# Nanobody mutations against a STAS/SEC14 domain-containing protein from Chryseolinea soli

Target sequence: MQLFFETDYIIISYDKANQVLVGKWKIAPTSAEFREGMNSLIAAMEHFKTGKILTDTTYLGTIHPNDQRWSATEWKQRATKVGYSKIAIIIPADVFTQMAVEDTINQLESPLLFAYFNNTEDAIDWIK

Starting nanobody: EVQLVESGGGLVQAGGSLRLSCVASGIKLSLYNVAWYRQPPGNERDWVATIQFGRIEYADSVKGRFTVSRDNAKNTLYLQMNSLEPEDTATYYCWDLMLAIWGQGTLVTVSS

The two are predicted to dock like this:
Amino acid sequence: MQLFFETDYIIISYDKANQVLVGKWKIAPTSAEFREGMNSLIAAMEHFKTGKILTDTTYLGTIHPNDQRWSATEWKQRATKVGYSKIAIIIPADVFTQMAVEDTINQLESPLLFAYFNNTEDAIDWIK
Amino acid sequence: EVQLVESGGGLVQAGGSLRLSCVASGIKLSLYNVAWYRQPPGNERDWVATIQFGRIEYADSVKGRFTVSRDNAKNTLYLQMNSLEPEDTATYYCWDLMLAIWGQGTLVTVSS
């Protein structure tokens, strides 16, 4: 694991063996911190030349819908230009167990592949 | 191709109720991360309510009057709107947070 960026709210590292960015939200960020962390993920993808992100959102909390919309539109458009293609999302175990099993991995035809997990091992196995 | 289709809009008198539906079509879409927005005539789209993995949040202007619910078997998200006011007049849209897609909208008109 090679450290790229760390603040009190996010740590971003590169897993060279699997060629995956690993982002962990350490606490629930403010709107500004959320967008800074997301933009730093773009910088990391460009730096390490990978479009694969494993993100641990266990402590992320609920993100304001306008920030979620920004991440799904403006941020995603920018991220795709630097190769963003696949994301494994670790969510709290109680949320994960509420999902139907078939819904944890996106089955839709989409340029972005995404899936939800409750642990790092399964997330790595899927994204590598 | 994935589409979101809103329905249930119409004309209602102040104090009345309507239930809006949002249905995903073309494929099985689970609707775990969906928001309701509304666009009043001549204005921008404003956030109304969001469901994120069973966690539901509302804009202050609709708290206590609007309720979001989900029917997994029908792939349908509902917005129950009670105690409607003329200021609730708008075109209502559902929006998938992860896929970043909008529905066509359904018009709600609340007369005084």

The site spans target helices (including P65, Q68, R69, A72, V95 and D103), strands (F114, Y116) and loops (T62, I63, M99, A100). Numbering is sequential along each chain and follows no antibody scheme.

All structures and binding effects here come from computation, and none is measured. Each variant is built on and compared with the current lead, the best design so far. A mutation carries forward only if its variant becomes the lead.

## Y32N

Problem: Binder Y32 in CDR1 packs against target M99 and D103 and hydrogen-bonds to D103 and the A100 backbone. What does asparagine do here?

Solution: It is expected to reduce affinity. The variant yields no reliable pose, so any explanation is tentative, but asparagine probably lacks tyrosine's reach.

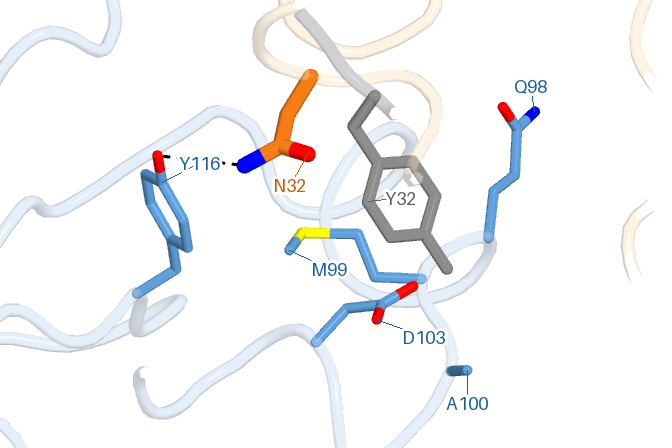
Y32N near target M99, A100 and D103, with the old side chain gray, the new one orange and target residues blue. Dashes in these pictures mark polar contacts in a single prediction; the text goes by what most predictions agree on, which may be fewer bonds.

## K28H

Problem: Binder K28 in CDR1 forms a salt bridge with target E102. How does histidine compare?

Solution: Predicted affinity is essentially unchanged, and the starting design remains the lead. H28 rests against target E102 and Q107, suggesting that the exchange of salt bridge for packing costs little.

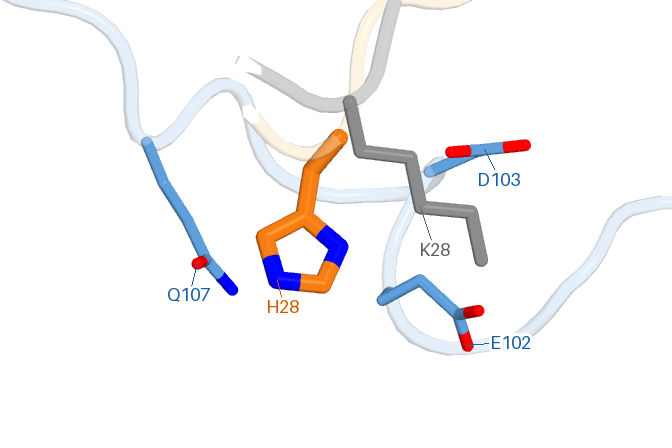
K28H near target E102, D103 and Q107, with the old binder overlaid on the new pose.

## L97W

Problem: Binder L97 in CDR3 lies against target Q68. What happens with tryptophan?

Solution: This mutation is expected to enhance affinity greatly, and the variant becomes the current lead. W97 packs against target I63 and Q68 and hydrogen-bonds to S71 and the Q68 backbone. Binder W95 also gains contact with Q68, while binder Y37 loses its bond to target N66. A broad ring with an NH donor seems to suit this partly polar surface.

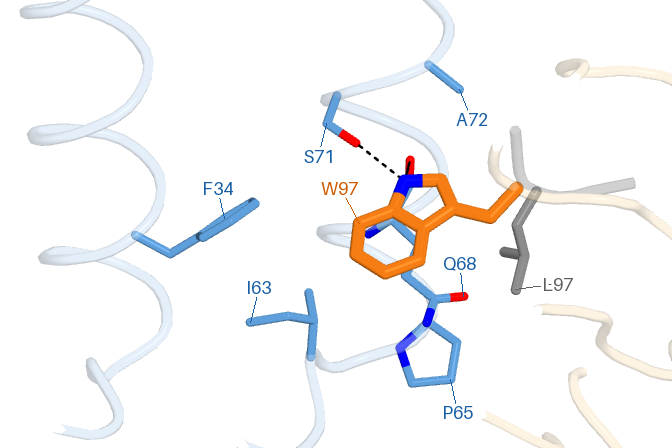
L97W among target I63, Q68 and S71.

## W97Q

Problem: Binder W97 touches target I63, Q68 and S71. How does glutamine fare in its place?

Solution: A large reduction in affinity is expected. Q97 keeps the hydrogen bonds to S71 and the Q68 backbone but no longer reaches I63. Polar contacts apparently cannot substitute for the ring's packing.

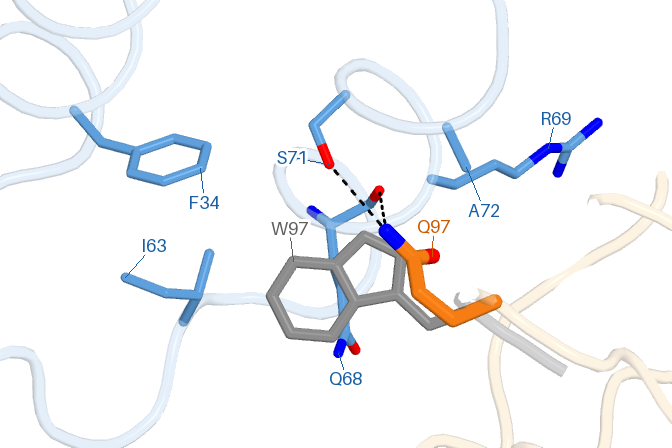
W97Q beside target I63, Q68 and S71.

## F53S

Problem: Binder F53 in CDR2 nestles against target I91, V95 and Y116. What follows from serine?

Solution: Affinity is expected to fall sharply. S53 only grazes V95. Binder Y32 turns to I91 and Y116, giving up its usual hydrogen bonds. This hydrophobic patch probably needs a bulky cover.

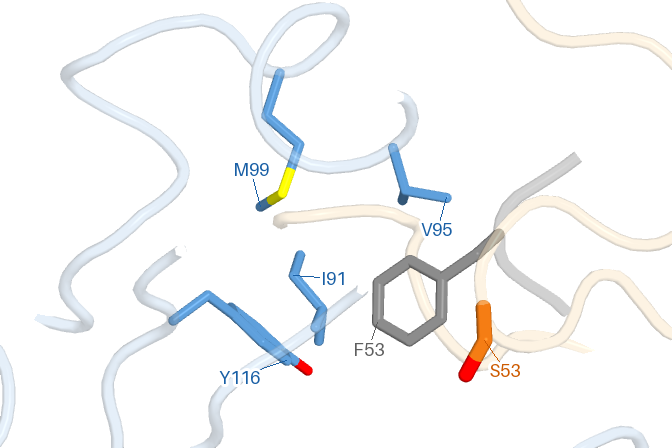
F53S near target I91, V95 and Y116.

## E57Y

Problem: Binder E57 in CDR2 rests on target T62. What is the effect of tyrosine?

Solution: The variant is expected to have much lower affinity. Y57 hydrogen-bonds to T62, but the pose shifts and binder Y32 loses its bonds to target A100 and D103. The local gain seems to come at CDR1's expense.

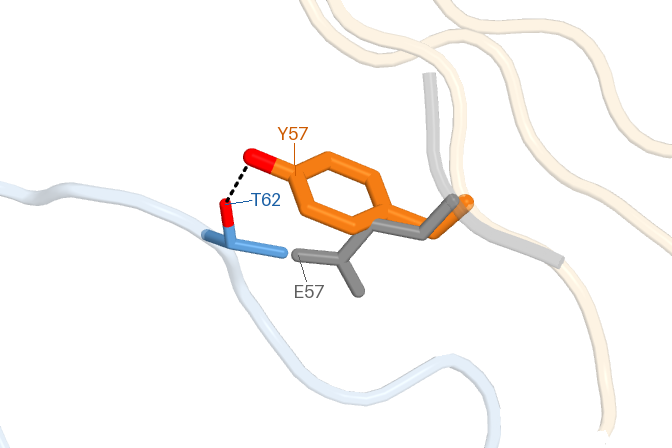
E57Y next to target T62.

## N33D

Problem: Binder N33 in CDR1 makes only slight contact with target Y116. How does aspartate compare?

Solution: It is expected to reduce affinity severely. With no dependable pose, the cause is uncertain. Aspartate keeps the shape but replaces a hydrogen-bond donor with a charge, which may be costly to bury.

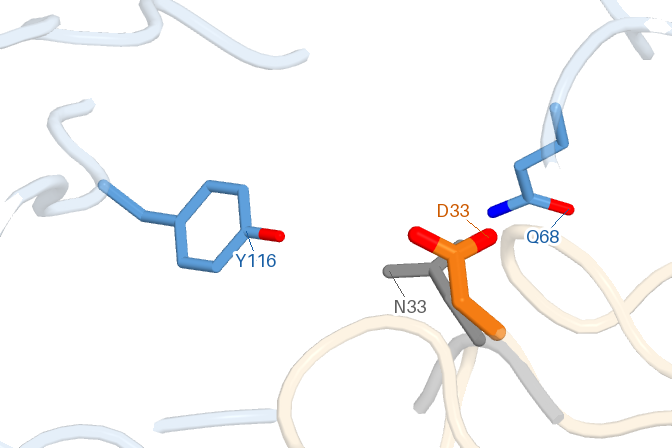
N33D near target Q68 and Y116.

## I56L

Problem: Binder I56 in CDR2 has no consistent contact with the target. What does leucine change?

Solution: I56L is expected to enhance affinity and joins L97W in the current lead. L56 also stays clear of the target, but binder N33 now hydrogen-bonds to target Y116 and binder L99 packs against target F114. The effect appears indirect, perhaps through loop positioning.

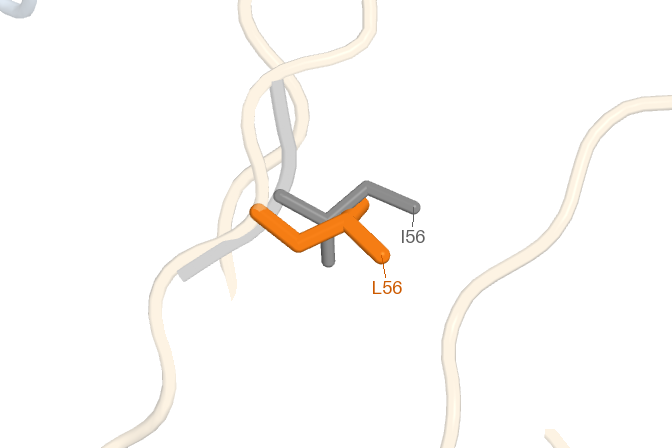
I56L, with no target residue close enough to draw.

## F53N

Problem: Binder F53 covers target I91, V95 and Y116. What happens with asparagine?

Solution: Expected affinity drops steeply. N53 hydrogen-bonds to the target G61 backbone, while binder Y32 takes over the vacated patch and leaves target D103. As with serine, removing the ring seems to draw Y32 away from its own partners.

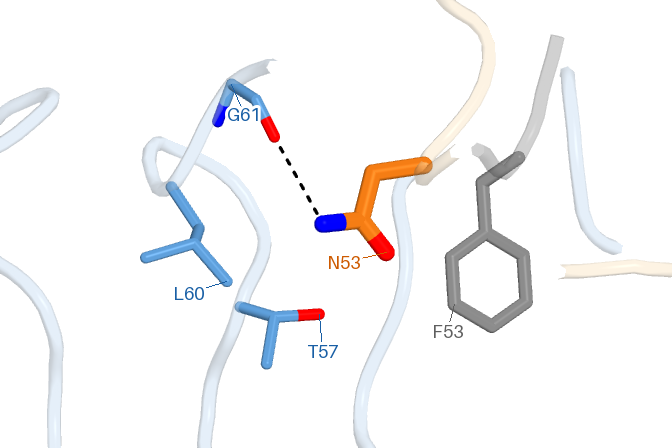
F53N near target T57, L60 and G61, with the old binder overlaid on the new pose.

## Y32F

Problem: Binder Y32 packs against target M99 and D103 and bonds to D103 and the A100 backbone. How does phenylalanine fare?

Solution: The mutation is expected to reduce affinity. F32 retains the M99 contact but forms no hydrogen bonds. Since only the hydroxyl is removed, that group very likely contributes.

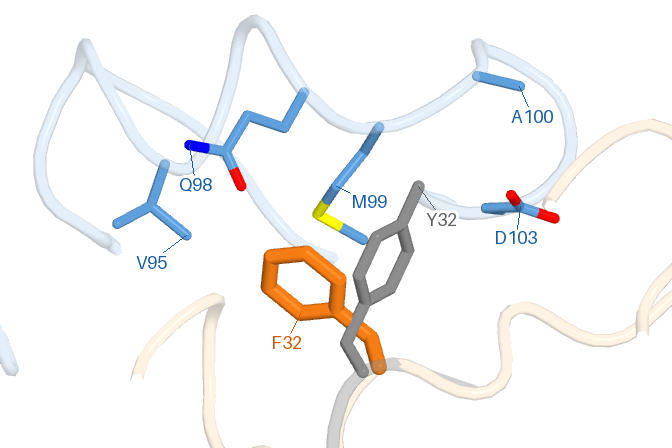
Y32F beside target M99, A100 and D103.

## R55P

Problem: Binder R55 in CDR2 brushes target G61 and T62. What does proline do?

Solution: A major loss of affinity is expected. No trustworthy pose emerges, so contacts offer no explanation. Proline restricts the backbone and may distort the loop that carries binder F53.

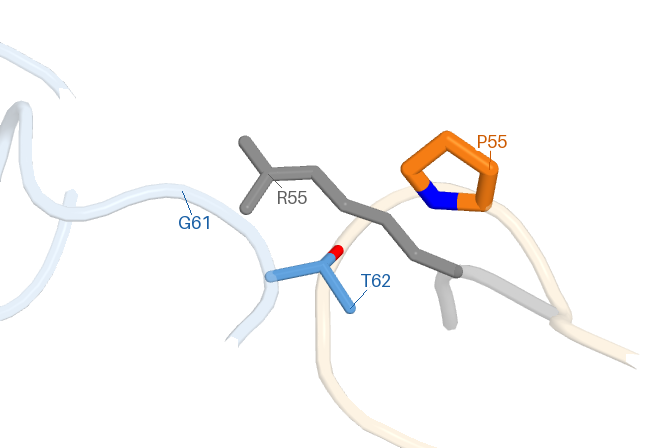
R55P near target G61 and T62.

## S30I

Problem: Binder S30 in CDR1 hydrogen-bonds to target D103. How does isoleucine compare?

Solution: Affinity is expected to stay about level, and the current lead stands. I30 packs against D103, and binder L29 gains contact with target F114. The added packing may offset the lost bond.

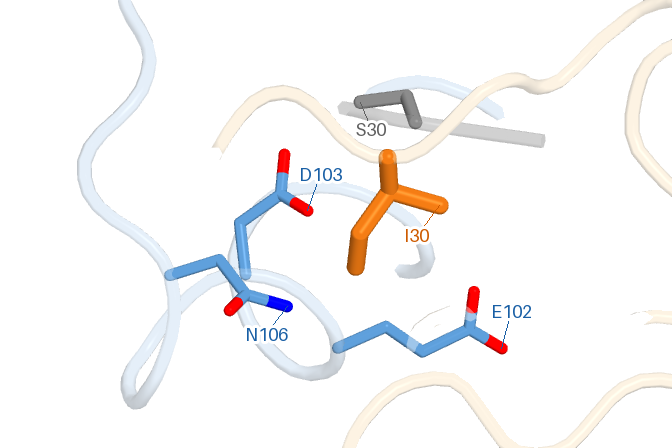
S30I near target E102, D103 and N106.

## Y32H

Problem: Binder Y32 engages target M99, A100 and D103. What follows from histidine?

Solution: Histidine is expected to reduce affinity greatly. H32 lies against target F114 instead, and binder N33 loses its bond to target Y116. The shorter ring probably cannot span tyrosine's partners, letting CDR1 rearrange.

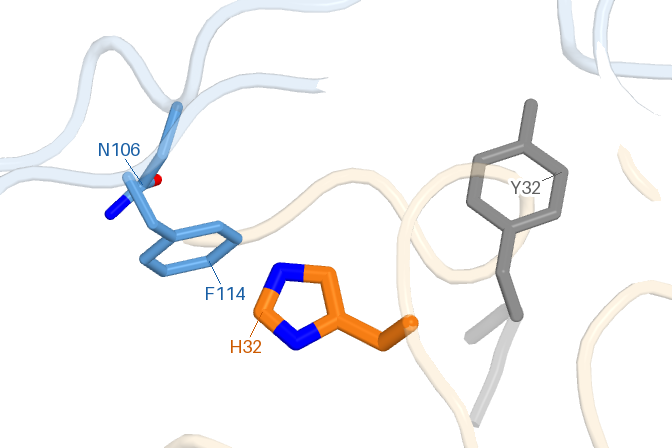
Y32H near target N106 and F114, with the old binder overlaid on the new pose.

## W95E

Problem: Binder W95 in CDR3 lies across target Q68, R69 and A72. What is the effect of glutamate?

Solution: Much weaker affinity is expected. E95 forms a salt bridge with R69, but the pose moves, bringing binder R45 near that same positive charge. Binder S30 and Y32 lose their bonds to target D103. Broad packing on this helix seems worth more than charge pairing.

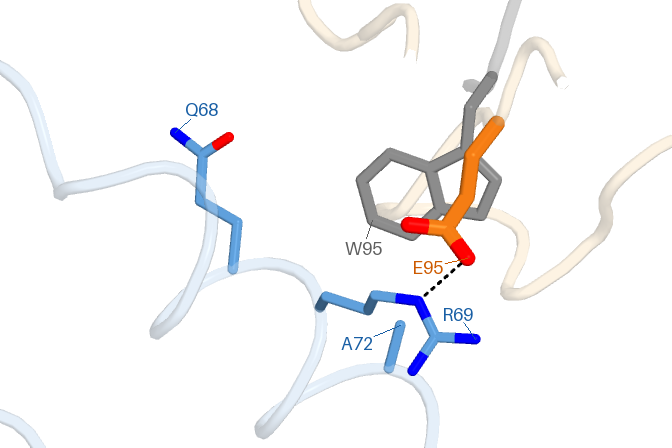
W95E beside target Q68, R69 and A72.

## W97F

Problem: Binder W97 packs against target I63 and Q68 and bonds to S71 and the Q68 backbone. How does phenylalanine fare?

Solution: The expected reduction in affinity is large. F97 touches target Q68 and R69 but misses I63 and makes no hydrogen bonds. Together with leucine and glutamine, this suggests that the position needs both tryptophan's size and its NH.

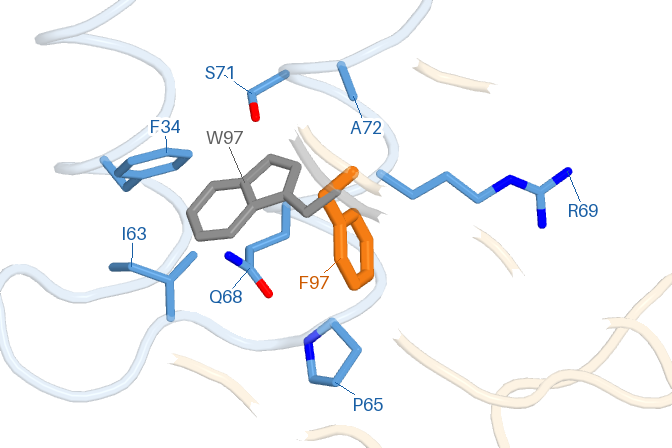
W97F among target I63, Q68, R69 and S71.

## N33I

Problem: In the current lead, binder N33 hydrogen-bonds to target Y116. What happens with isoleucine?

Solution: It is expected to reduce affinity substantially. I33 packs against target Q68, while binder Y32 loses touch with target M99 and A100. Taken with aspartate, the result points to a preference for a neutral, polar side chain.

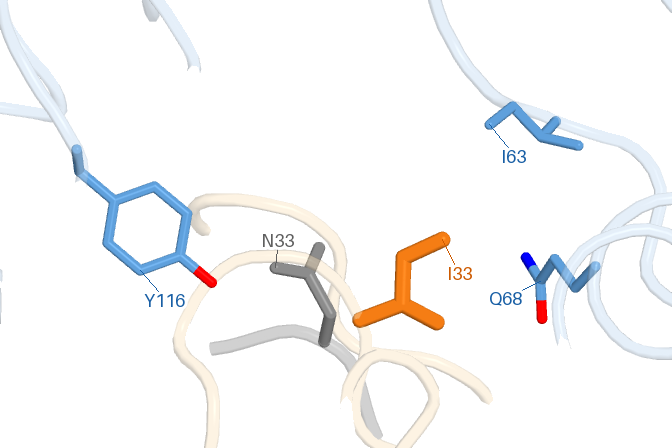
N33I near target I63, Q68 and Y116.

## Y32M

Problem: Binder Y32 sits against target M99 and D103 and bonds to D103 and the A100 backbone. What does methionine do?

Solution: Lower affinity is expected. M32 makes no lasting target contact. Like the other replacements here, it presumably cannot match a rigid ring tipped with a hydroxyl.

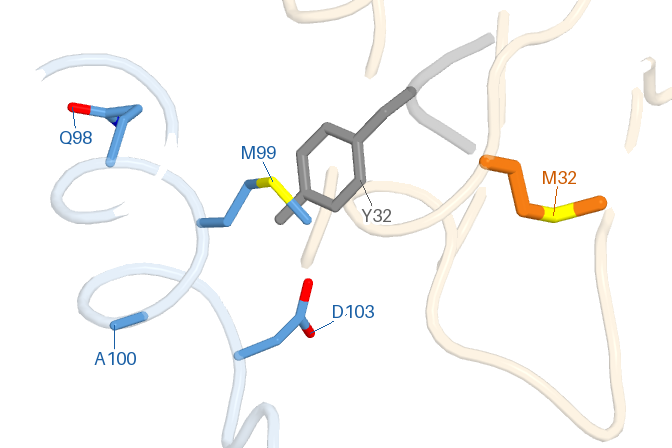
Y32M near target M99, A100 and D103.

## T50S

Problem: Binder T50 in CDR2 only skims target P65 and Q68. How does serine compare?

Solution: Affinity is expected to decline sharply. S50 still skims P65, but binder S30 and N33 lose their bonds to target D103 and Y116, respectively. Direct contacts do not explain so large an effect, though threonine's methyl may help support the loops.

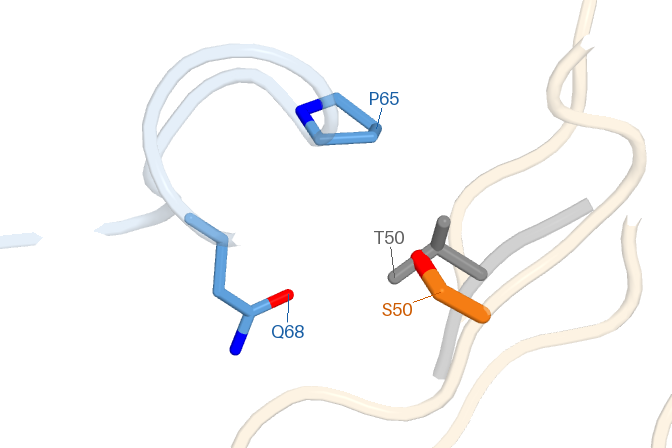
T50S beside target P65 and Q68.

## K28N

Problem: In the current lead, binder K28 has only glancing contact with target E102, D103 and N106. What follows from asparagine?

Solution: K28N is expected to enhance affinity, and the variant becomes the current lead. N28 only grazes D103 and N106, so contacts do not account for the gain. As with histidine, losing the positive charge appears tolerable.

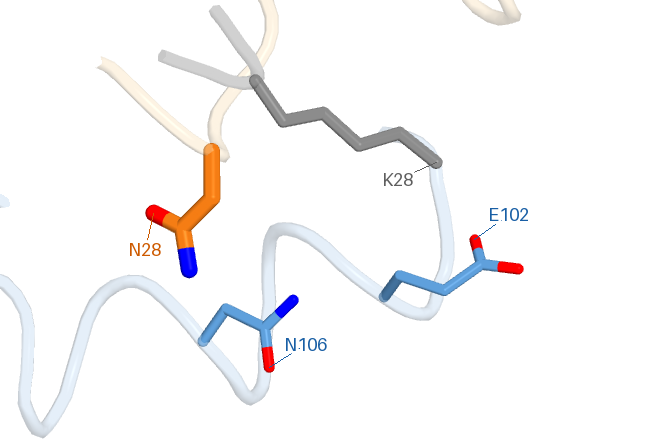
K28N near target E102 and N106.

## The final design: K28N/I56L/L97W

The best design overall has a confidently modelled interface and is expected to have far higher affinity than the start.

Final sequence: EVQLVESGGGLVQAGGSLRLSCVASGINLSLYNVAWYRQPPGNERDWVATIQFGRLEYADSVKGRFTVSRDNAKNTLYLQMNSLEPEDTATYYCWDWMLAIWGQGTLVTVSS

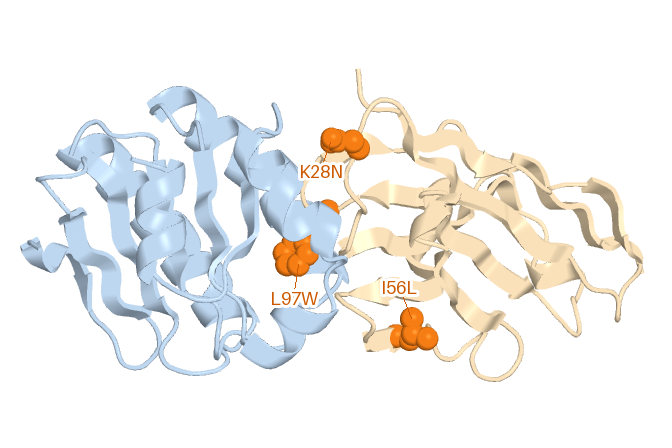
The final complex, with the target pale blue, the binder pale orange and side chains that differ from the start as orange spheres.

## What this target wants from a binder

The predictions favor large aromatic side chains at the main binder positions. W97 supplies packing and hydrogen bonding around target I63, Q68 and S71, while W95 covers target Q68, R69 and A72. F53 shields the hydrophobic patch at target I91, V95, M99 and Y116. Y32 combines a ring against target M99 with a hydroxyl for the A100 backbone and D103.

Among the supporting binder positions, they favor a neutral amide at 33 facing target Y116, threonine at 50, leucine at 56 and asparagine at 28. Position 30 accepts serine or isoleucine.

They disfavor shrinking the aromatic residues, aspartate or isoleucine at binder position 33, proline at 55 and tyrosine at 57. Above all, they argue against gaining a local hydrogen bond or salt bridge while pulling binder Y32 away from its partners.